The target is the 15 kDa lipoprotein of Treponema.

Target sequence: MVKRGRFALCLAVLLGACSFSSIPNGTYRATYQDFDENGWKDFLEVTFDGGKMVQVVYDYQHKEGRFKSQDADYHRVMYASSGIGPEKAFRELADALLEKGNPEMVDVVTGATVSSQSFRRLGRALLQSARRGEKEAIISR

Starting nanobody, numbered sequentially along the chain: QLQLVESGGGLVQAGGSMRLSCAASRNIGNYVVGWHRQAPGKQRELVAKIYATSTAYADSVKGRFTISRDNTKNTVYLQMNSLKVEDTAVYYCAAELNLGEPVYWGQGTQVTVSS

A model of the two together, with the target as the first chain:
């Protein structure tokens, strides 16, 4: 009935197995090292407070500095072809992550499949870095 | 439905400092949040804006003003240093989510810089 050896097992794997660290409070970012062929990078920012995600931002920034969610020409073209603009699609991804707390549980947003897949990849990288206390994750395409 | 409330304004001597706060009624992480000001007889002008980690400033305040945010409090700040008489204005907080969508405005807070 009583389980023995819990102390000895924790001591034996002291450096690795007994760490239950939470993500430190703060804002963490994940993005790509290189711009895509059209000069865009997407990025994900997540703010943690008390081990919970309290704010999520997802967007693309152009090498010239503008944001995709604020680009009227991009909105017009994407909405015409997909029925959704970048600002709404990116907000839906961000809100889903904020609700679910796990990037692997965020569903594809219809009309934004490429961004949905990249969002999950950035989310995975962000959590890996955040568990190490590292504020930035920069990954290769 | 999004409400913005500015605070921290008042009277200050030239060369002094002041910090304005803009408290939002809900999460504004995906918003572009900006401070605007309107001096008597002049048009409202953008002073500073913040989105994610990106910030931008009007030339007239660059190096003297700093915009920042605290995502845990849904609050955006404007730290104003080396204040000049020409900084006297009503300062407004504004939040914008999408292009072409309504901008949400606070009621404004008066900043008066005396010489």

All structures and outcomes here come from computational predictions, not from measurements.

The first step, N27Q+L97V, alters CDR1 and CDR3 and is predicted to be advantageous. Binder Asn27 only grazes target Gln55 and Leu98, whereas Gln27 rests on Leu98 and hydrogen-bonds to the target's Asp95 and the backbone of Val56 and Ala94. Binder Val97 loses most of the leucine's packing on target Arg91. Elsewhere, binder Tyr51 gains target Gln70, while some contacts with target Phe43, Thr47 and Phe67 lapse. The new hydrogen bonds may outweigh these losses, but neither swap is tested alone. Both enter the running best.

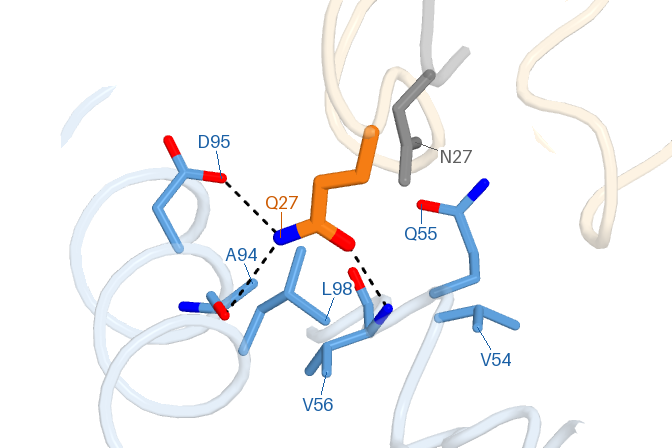
N27Q, with the old side chain in gray, the new one in orange, and target residues including Val56, Asp95 and Leu98 in blue. These views use one predicted model apiece and draw its polar contacts as dashes; the text follows the consensus of the predictions, so the two can differ.

With I28W+N30D in CDR1, computed binding goes down sharply. Binder Ile28 merely brushes target Gln55, but Asn30 lies against target Val57 and Arg91 and hydrogen-bonds to the Tyr58 backbone. The variant cannot be placed reliably on the target. Burying a charge at position 30 or accommodating a bulky indole at 28 could be responsible, and both swaps are dropped.

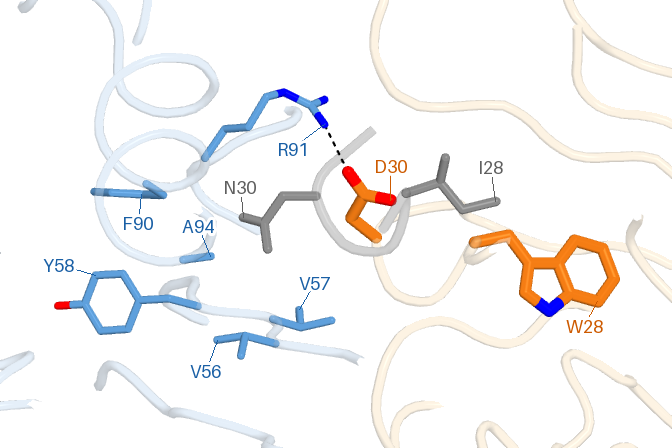
I28W+N30D, with target Val57, Tyr58, Phe90 and Arg91.

I28V alone is predicted to be tolerated, with no appreciable change. Valine skims target Gln55 just as isoleucine does, so the missing methyl group seems to matter little at this peripheral position. The running best retains Ile28.

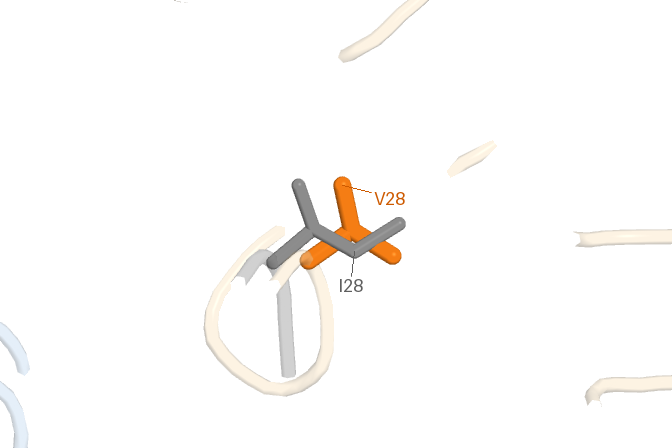
I28V, with no target residue near enough to be drawn.

The neighboring swap G29M is computed to be unfavorable. Methionine preserves the glycine's backbone hydrogen bond to target Gln55 and adds packing on Gln55 and Val57, and binder Asn74 also gains a bond to Gln55. Binder Asn30, however, trades its bond to the target's Tyr58 backbone for one to Asp95. A side chain here may displace the loop, costing more than the added contacts return. Gly29 stays.

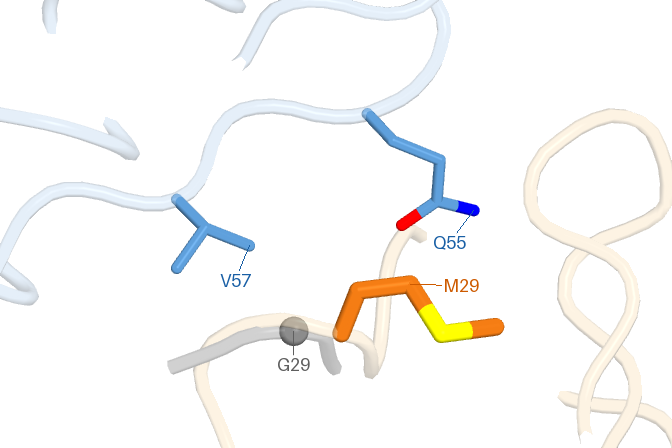
G29M beside target Gln55 and Val57.

Q27N+G29V, also in CDR1, is predicted to be severely damaging and is discarded. In the running best, Gln27 bonds to target Val56, Ala94 and Asp95, and Gly29 to target Gln55; the variant has no dependable bound arrangement. As methionine at 29 is also unfavorable, the loop may need glycine's small size or backbone freedom, though the shorter amide at 27 could contribute.

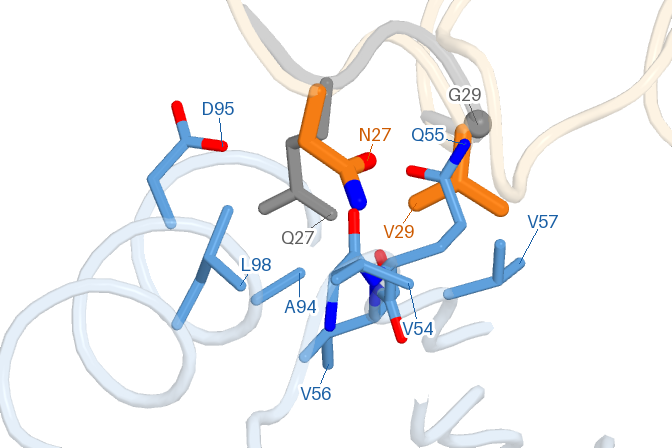
Q27N+G29V laid onto the earlier design's pose, with target Gln55, Val56, Val57 and Asp95.

Computed binding goes down with Q27W. The indole keeps the contact with target Leu98 but forfeits the hydrogen bonds to Asp95 and the Val56 and Ala94 backbone. New contacts from binder framework residues Asn71 and Asn74, to target Thr47 and Gln55 respectively, do not compensate. The site appears to suit a slim amide that can both donate and accept hydrogen bonds, and Gln27 is kept.

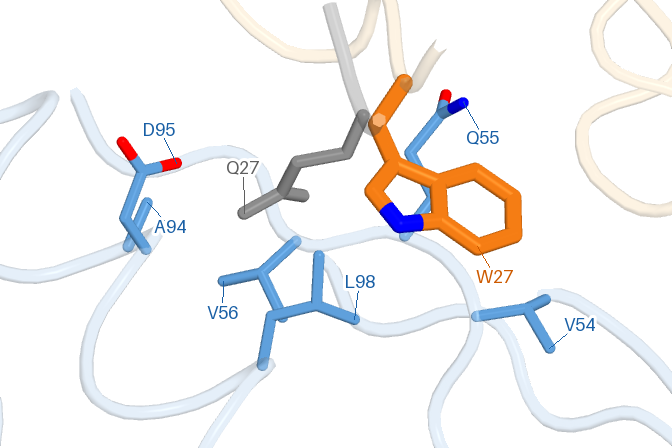
Q27W among target Val56, Ala94, Asp95 and Leu98.

In CDR3, V97I leaves computed binding about level. Binder Val97 has only glancing contact with target Glu87 and Arg91, while Ile97 hydrogen-bonds to Arg91 through its backbone. That bond does not involve the larger side chain and brings no evident gain, so Val97 remains.

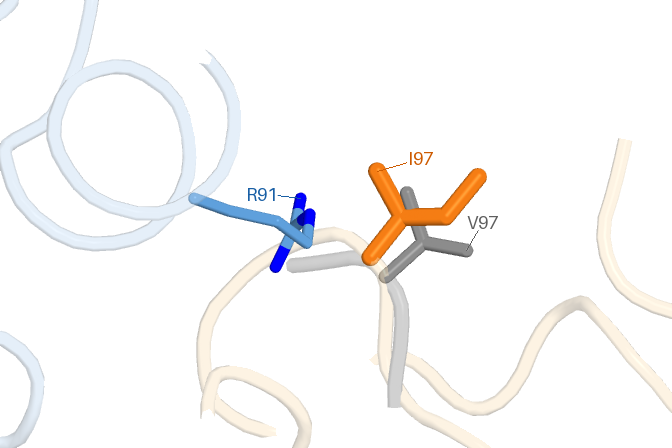
V97I next to target Arg91.

The CDR1 pair Q27N+N30S is computed to be neutral and is not adopted. Binder Asn27 still reaches target Asp95, Leu98 and the Val56 backbone, though not Ala94. Ser30 keeps target Arg91 but lets go of Val57 and Tyr58. Binder Tyr51 loses a hydrogen bond to target Ser69, while new framework contacts with target Thr47 and Gln55 may offset the losses. Asparagine can apparently serve at 27, which points to Val29 as the likelier problem in Q27N+G29V.

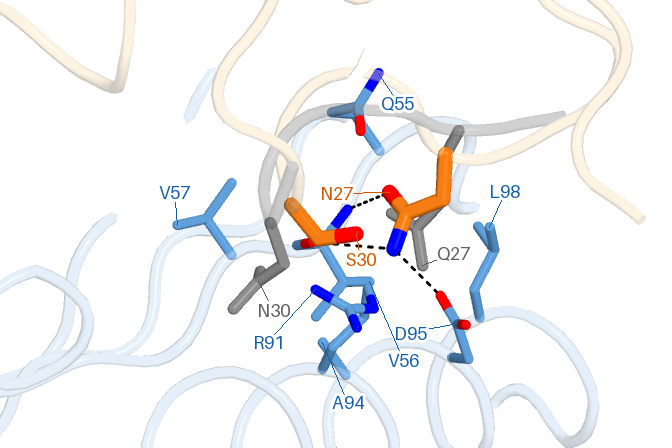
Q27N+N30S, with target Val56, Val57, Arg91 and Asp95.

N98I, in CDR3, is predicted to be damaging. Binder Asn98 sits at the margin of target Glu87, and isoleucine makes similarly faint contact with target Gln70 instead. The framework gains contacts with target Thr47 and Asp49, but binder Asn30 comes off target Val57 and binder Tyr31 off target Arg91. This suggests that the nanobody shifts at the expense of CDR1. The running best keeps Asn98.

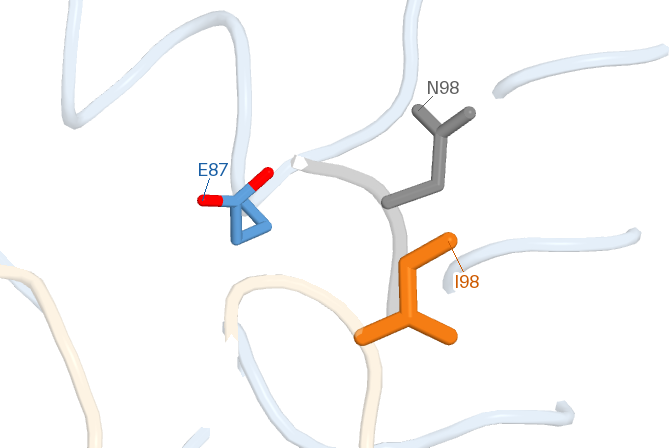
N98I near target Glu87.

The next step, Y51T+L99Q, spans CDR2 and CDR3 and is computed to be strongly unfavorable. Binder Tyr51 hydrogen-bonds to target Asp59 and Ser69 and lies against Asp59, Phe67 and Gln70, while binder Leu99 covers target Gln70 and Ala72. No trustworthy complex emerges for the variant. Threonine probably lacks the ring's reach, and glutamine makes a nonpolar contact polar, but their shares cannot be separated. Neither is retained.

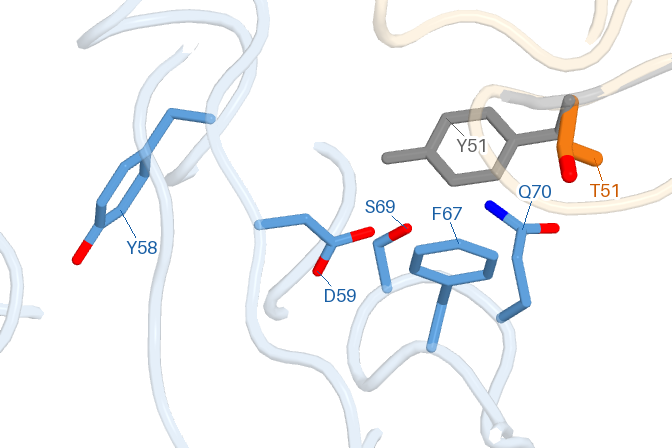
Y51T laid onto the earlier design's pose, with target Asp59, Phe67, Ser69 and Gln70.

For G29M+Y31A in CDR1, computed binding goes down steeply. Before the swaps, binder Gly29 bonds to target Gln55 and binder Tyr31 leans on target Arg91; afterward, the nanobody's placement is uncertain. Because G29M alone costs less, removing the tyrosine probably adds harm, as aromatic rings pair well with arginine's flat, charged end. The pair is set aside.

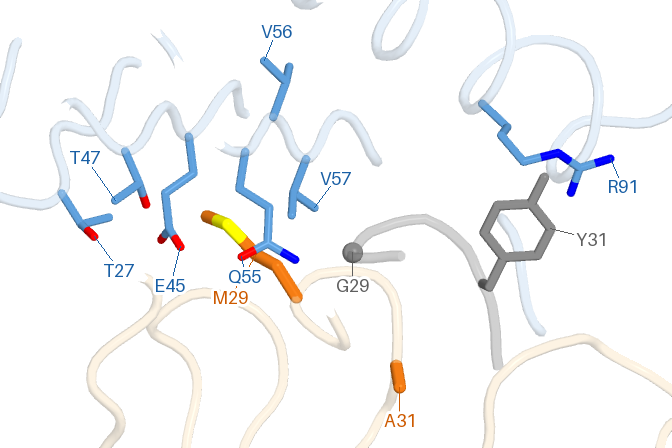
G29M+Y31A, with target residues including Gln55, Val57 and Arg91.

I28V+N30M, in the same loop, is computed to be favorable. Binder Val28 remains at the fringe of target Gln55. Met30 gives up the asparagine's hydrogen bond to the target backbone but nestles among target Val57, Tyr58, Phe90, Arg91 and Ala94, a largely nonpolar pocket suited to a flexible, hydrophobic side chain. Binder Asn71 and Thr72 also gain target Thr47 and Asp49, respectively. Since I28V alone is neutral, methionine probably supplies the benefit. Both swaps join the running best.

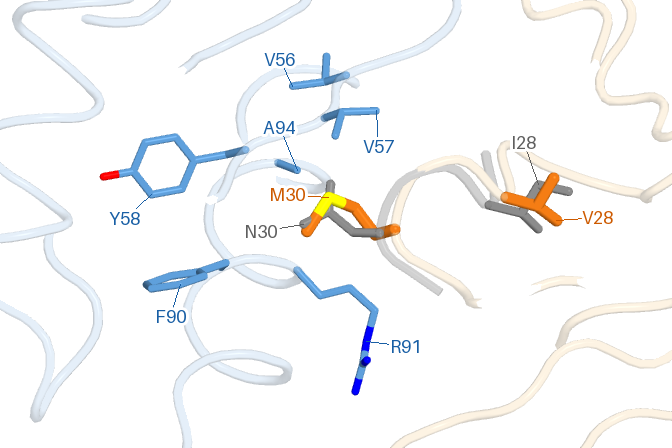
I28V+N30M, with target Val57, Tyr58, Phe90, Arg91 and Ala94.

In CDR2, Y51H is predicted to be damaging. Like tyrosine, histidine hydrogen-bonds to target Asp59 and Ser69 and sits against Phe67 and Gln70, so the contacts do not explain the decline. The smaller, more polar ring may simply fit less snugly. Tyr51 stays.

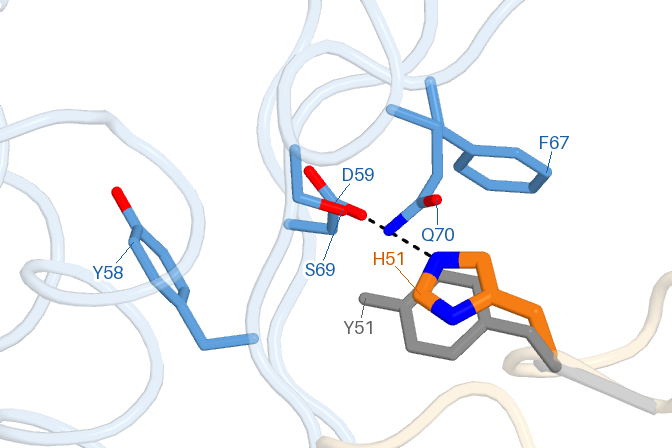
Y51H amid target Asp59, Phe67, Ser69 and Gln70.

With P102A in CDR3, computed binding goes up. Neither proline nor alanine makes lasting contact with the target, yet the backbones of binder Asn98 and Leu99 now hydrogen-bond to target Glu87. The effect seems indirect: removing proline's rigid ring may let the loop turn its main chain toward the carboxylate. Ala102 is carried forward.

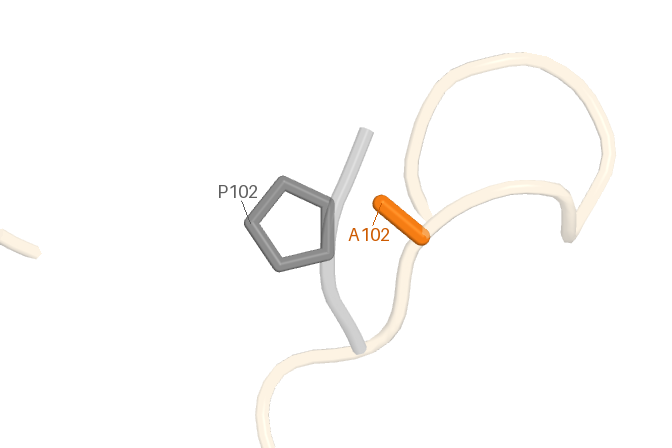
P102A, with no target residue close enough to be shown.

Y51G+A52Y, in CDR2, is predicted to be highly damaging. In the running best, Tyr51 engages target Asp59, Ser69, Phe67 and Gln70, and binder Ala52 also touches Phe67. The variant finds no convincing position on the target and is rejected. A tyrosine one place along apparently cannot stand in for Tyr51, and it may itself crowd the site.

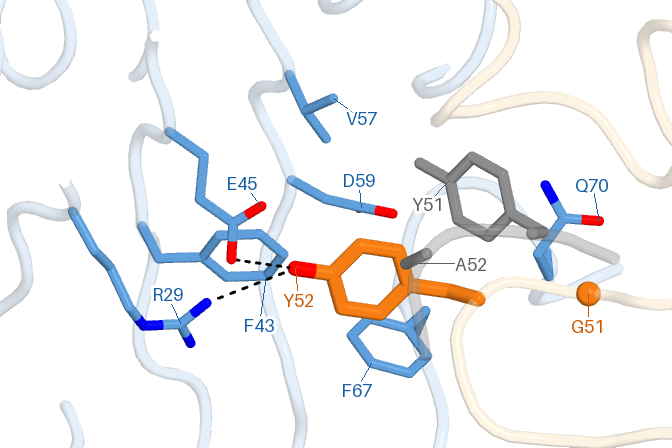
Y51G+A52Y, with target Phe43, Asp59, Phe67 and Gln70.

The best design overall carries N27Q+I28V+N30M+L97V+P102A. Its computed binding is far better than that of the starting nanobody, and its interface is predicted with confidence.

Final sequence: QLQLVESGGGLVQAGGSMRLSCAASRQVGMYVVGWHRQAPGKQRELVAKIYATSTAYADSVKGRFTISRDNTKNTVYLQMNSLKVEDTAVYYCAAEVNLGEAVYWGQGTQVTVSS

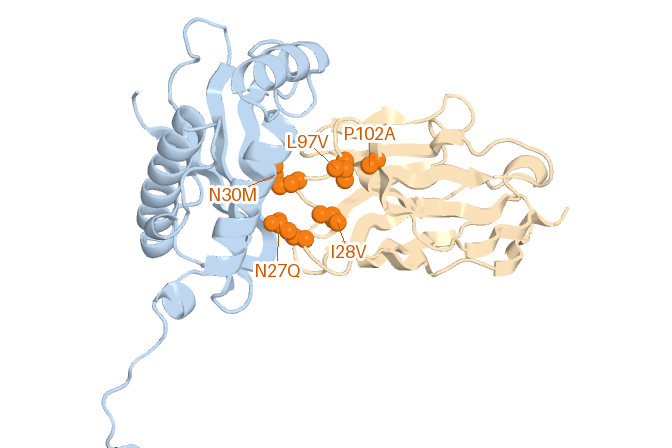
The whole final complex, with the target in pale blue, the binder in pale orange and the side chains that differ from the start as orange spheres.

Against this target, the predictions favor a CDR1 that bridges the strand around target Val57 and the helix around target Ala94. Binder position 27 suits an amide, glutamine or possibly asparagine, that bonds to target Asp95 and the Val56 backbone. Position 30 does best with methionine in the nonpolar pocket by target Tyr58 and Phe90, flanked by binder Gly29 and by Tyr31, which rests on target Arg91. In CDR2, position 51 favors tyrosine, which combines hydrogen bonds to target Asp59 and Ser69 with packing on Phe67 and Gln70. In CDR3, Leu99 covers target Gln70, Ala72 and His75, and alanine at 102 appears to help the loop backbone reach target Glu87. Binder framework residues Asn71 and Thr72 extend the interface to target Thr47, Gln55 and Asp49.

Binder positions 28 and 97 accept either valine or isoleucine. The predictions disfavor larger residues at 29, tryptophan at 27, isoleucine at 98 and every tested replacement of Tyr51. Trp28, Asp30, Ala31, Tyr52 and Gln99 also warrant caution, although each appears only within a damaging pair of swaps.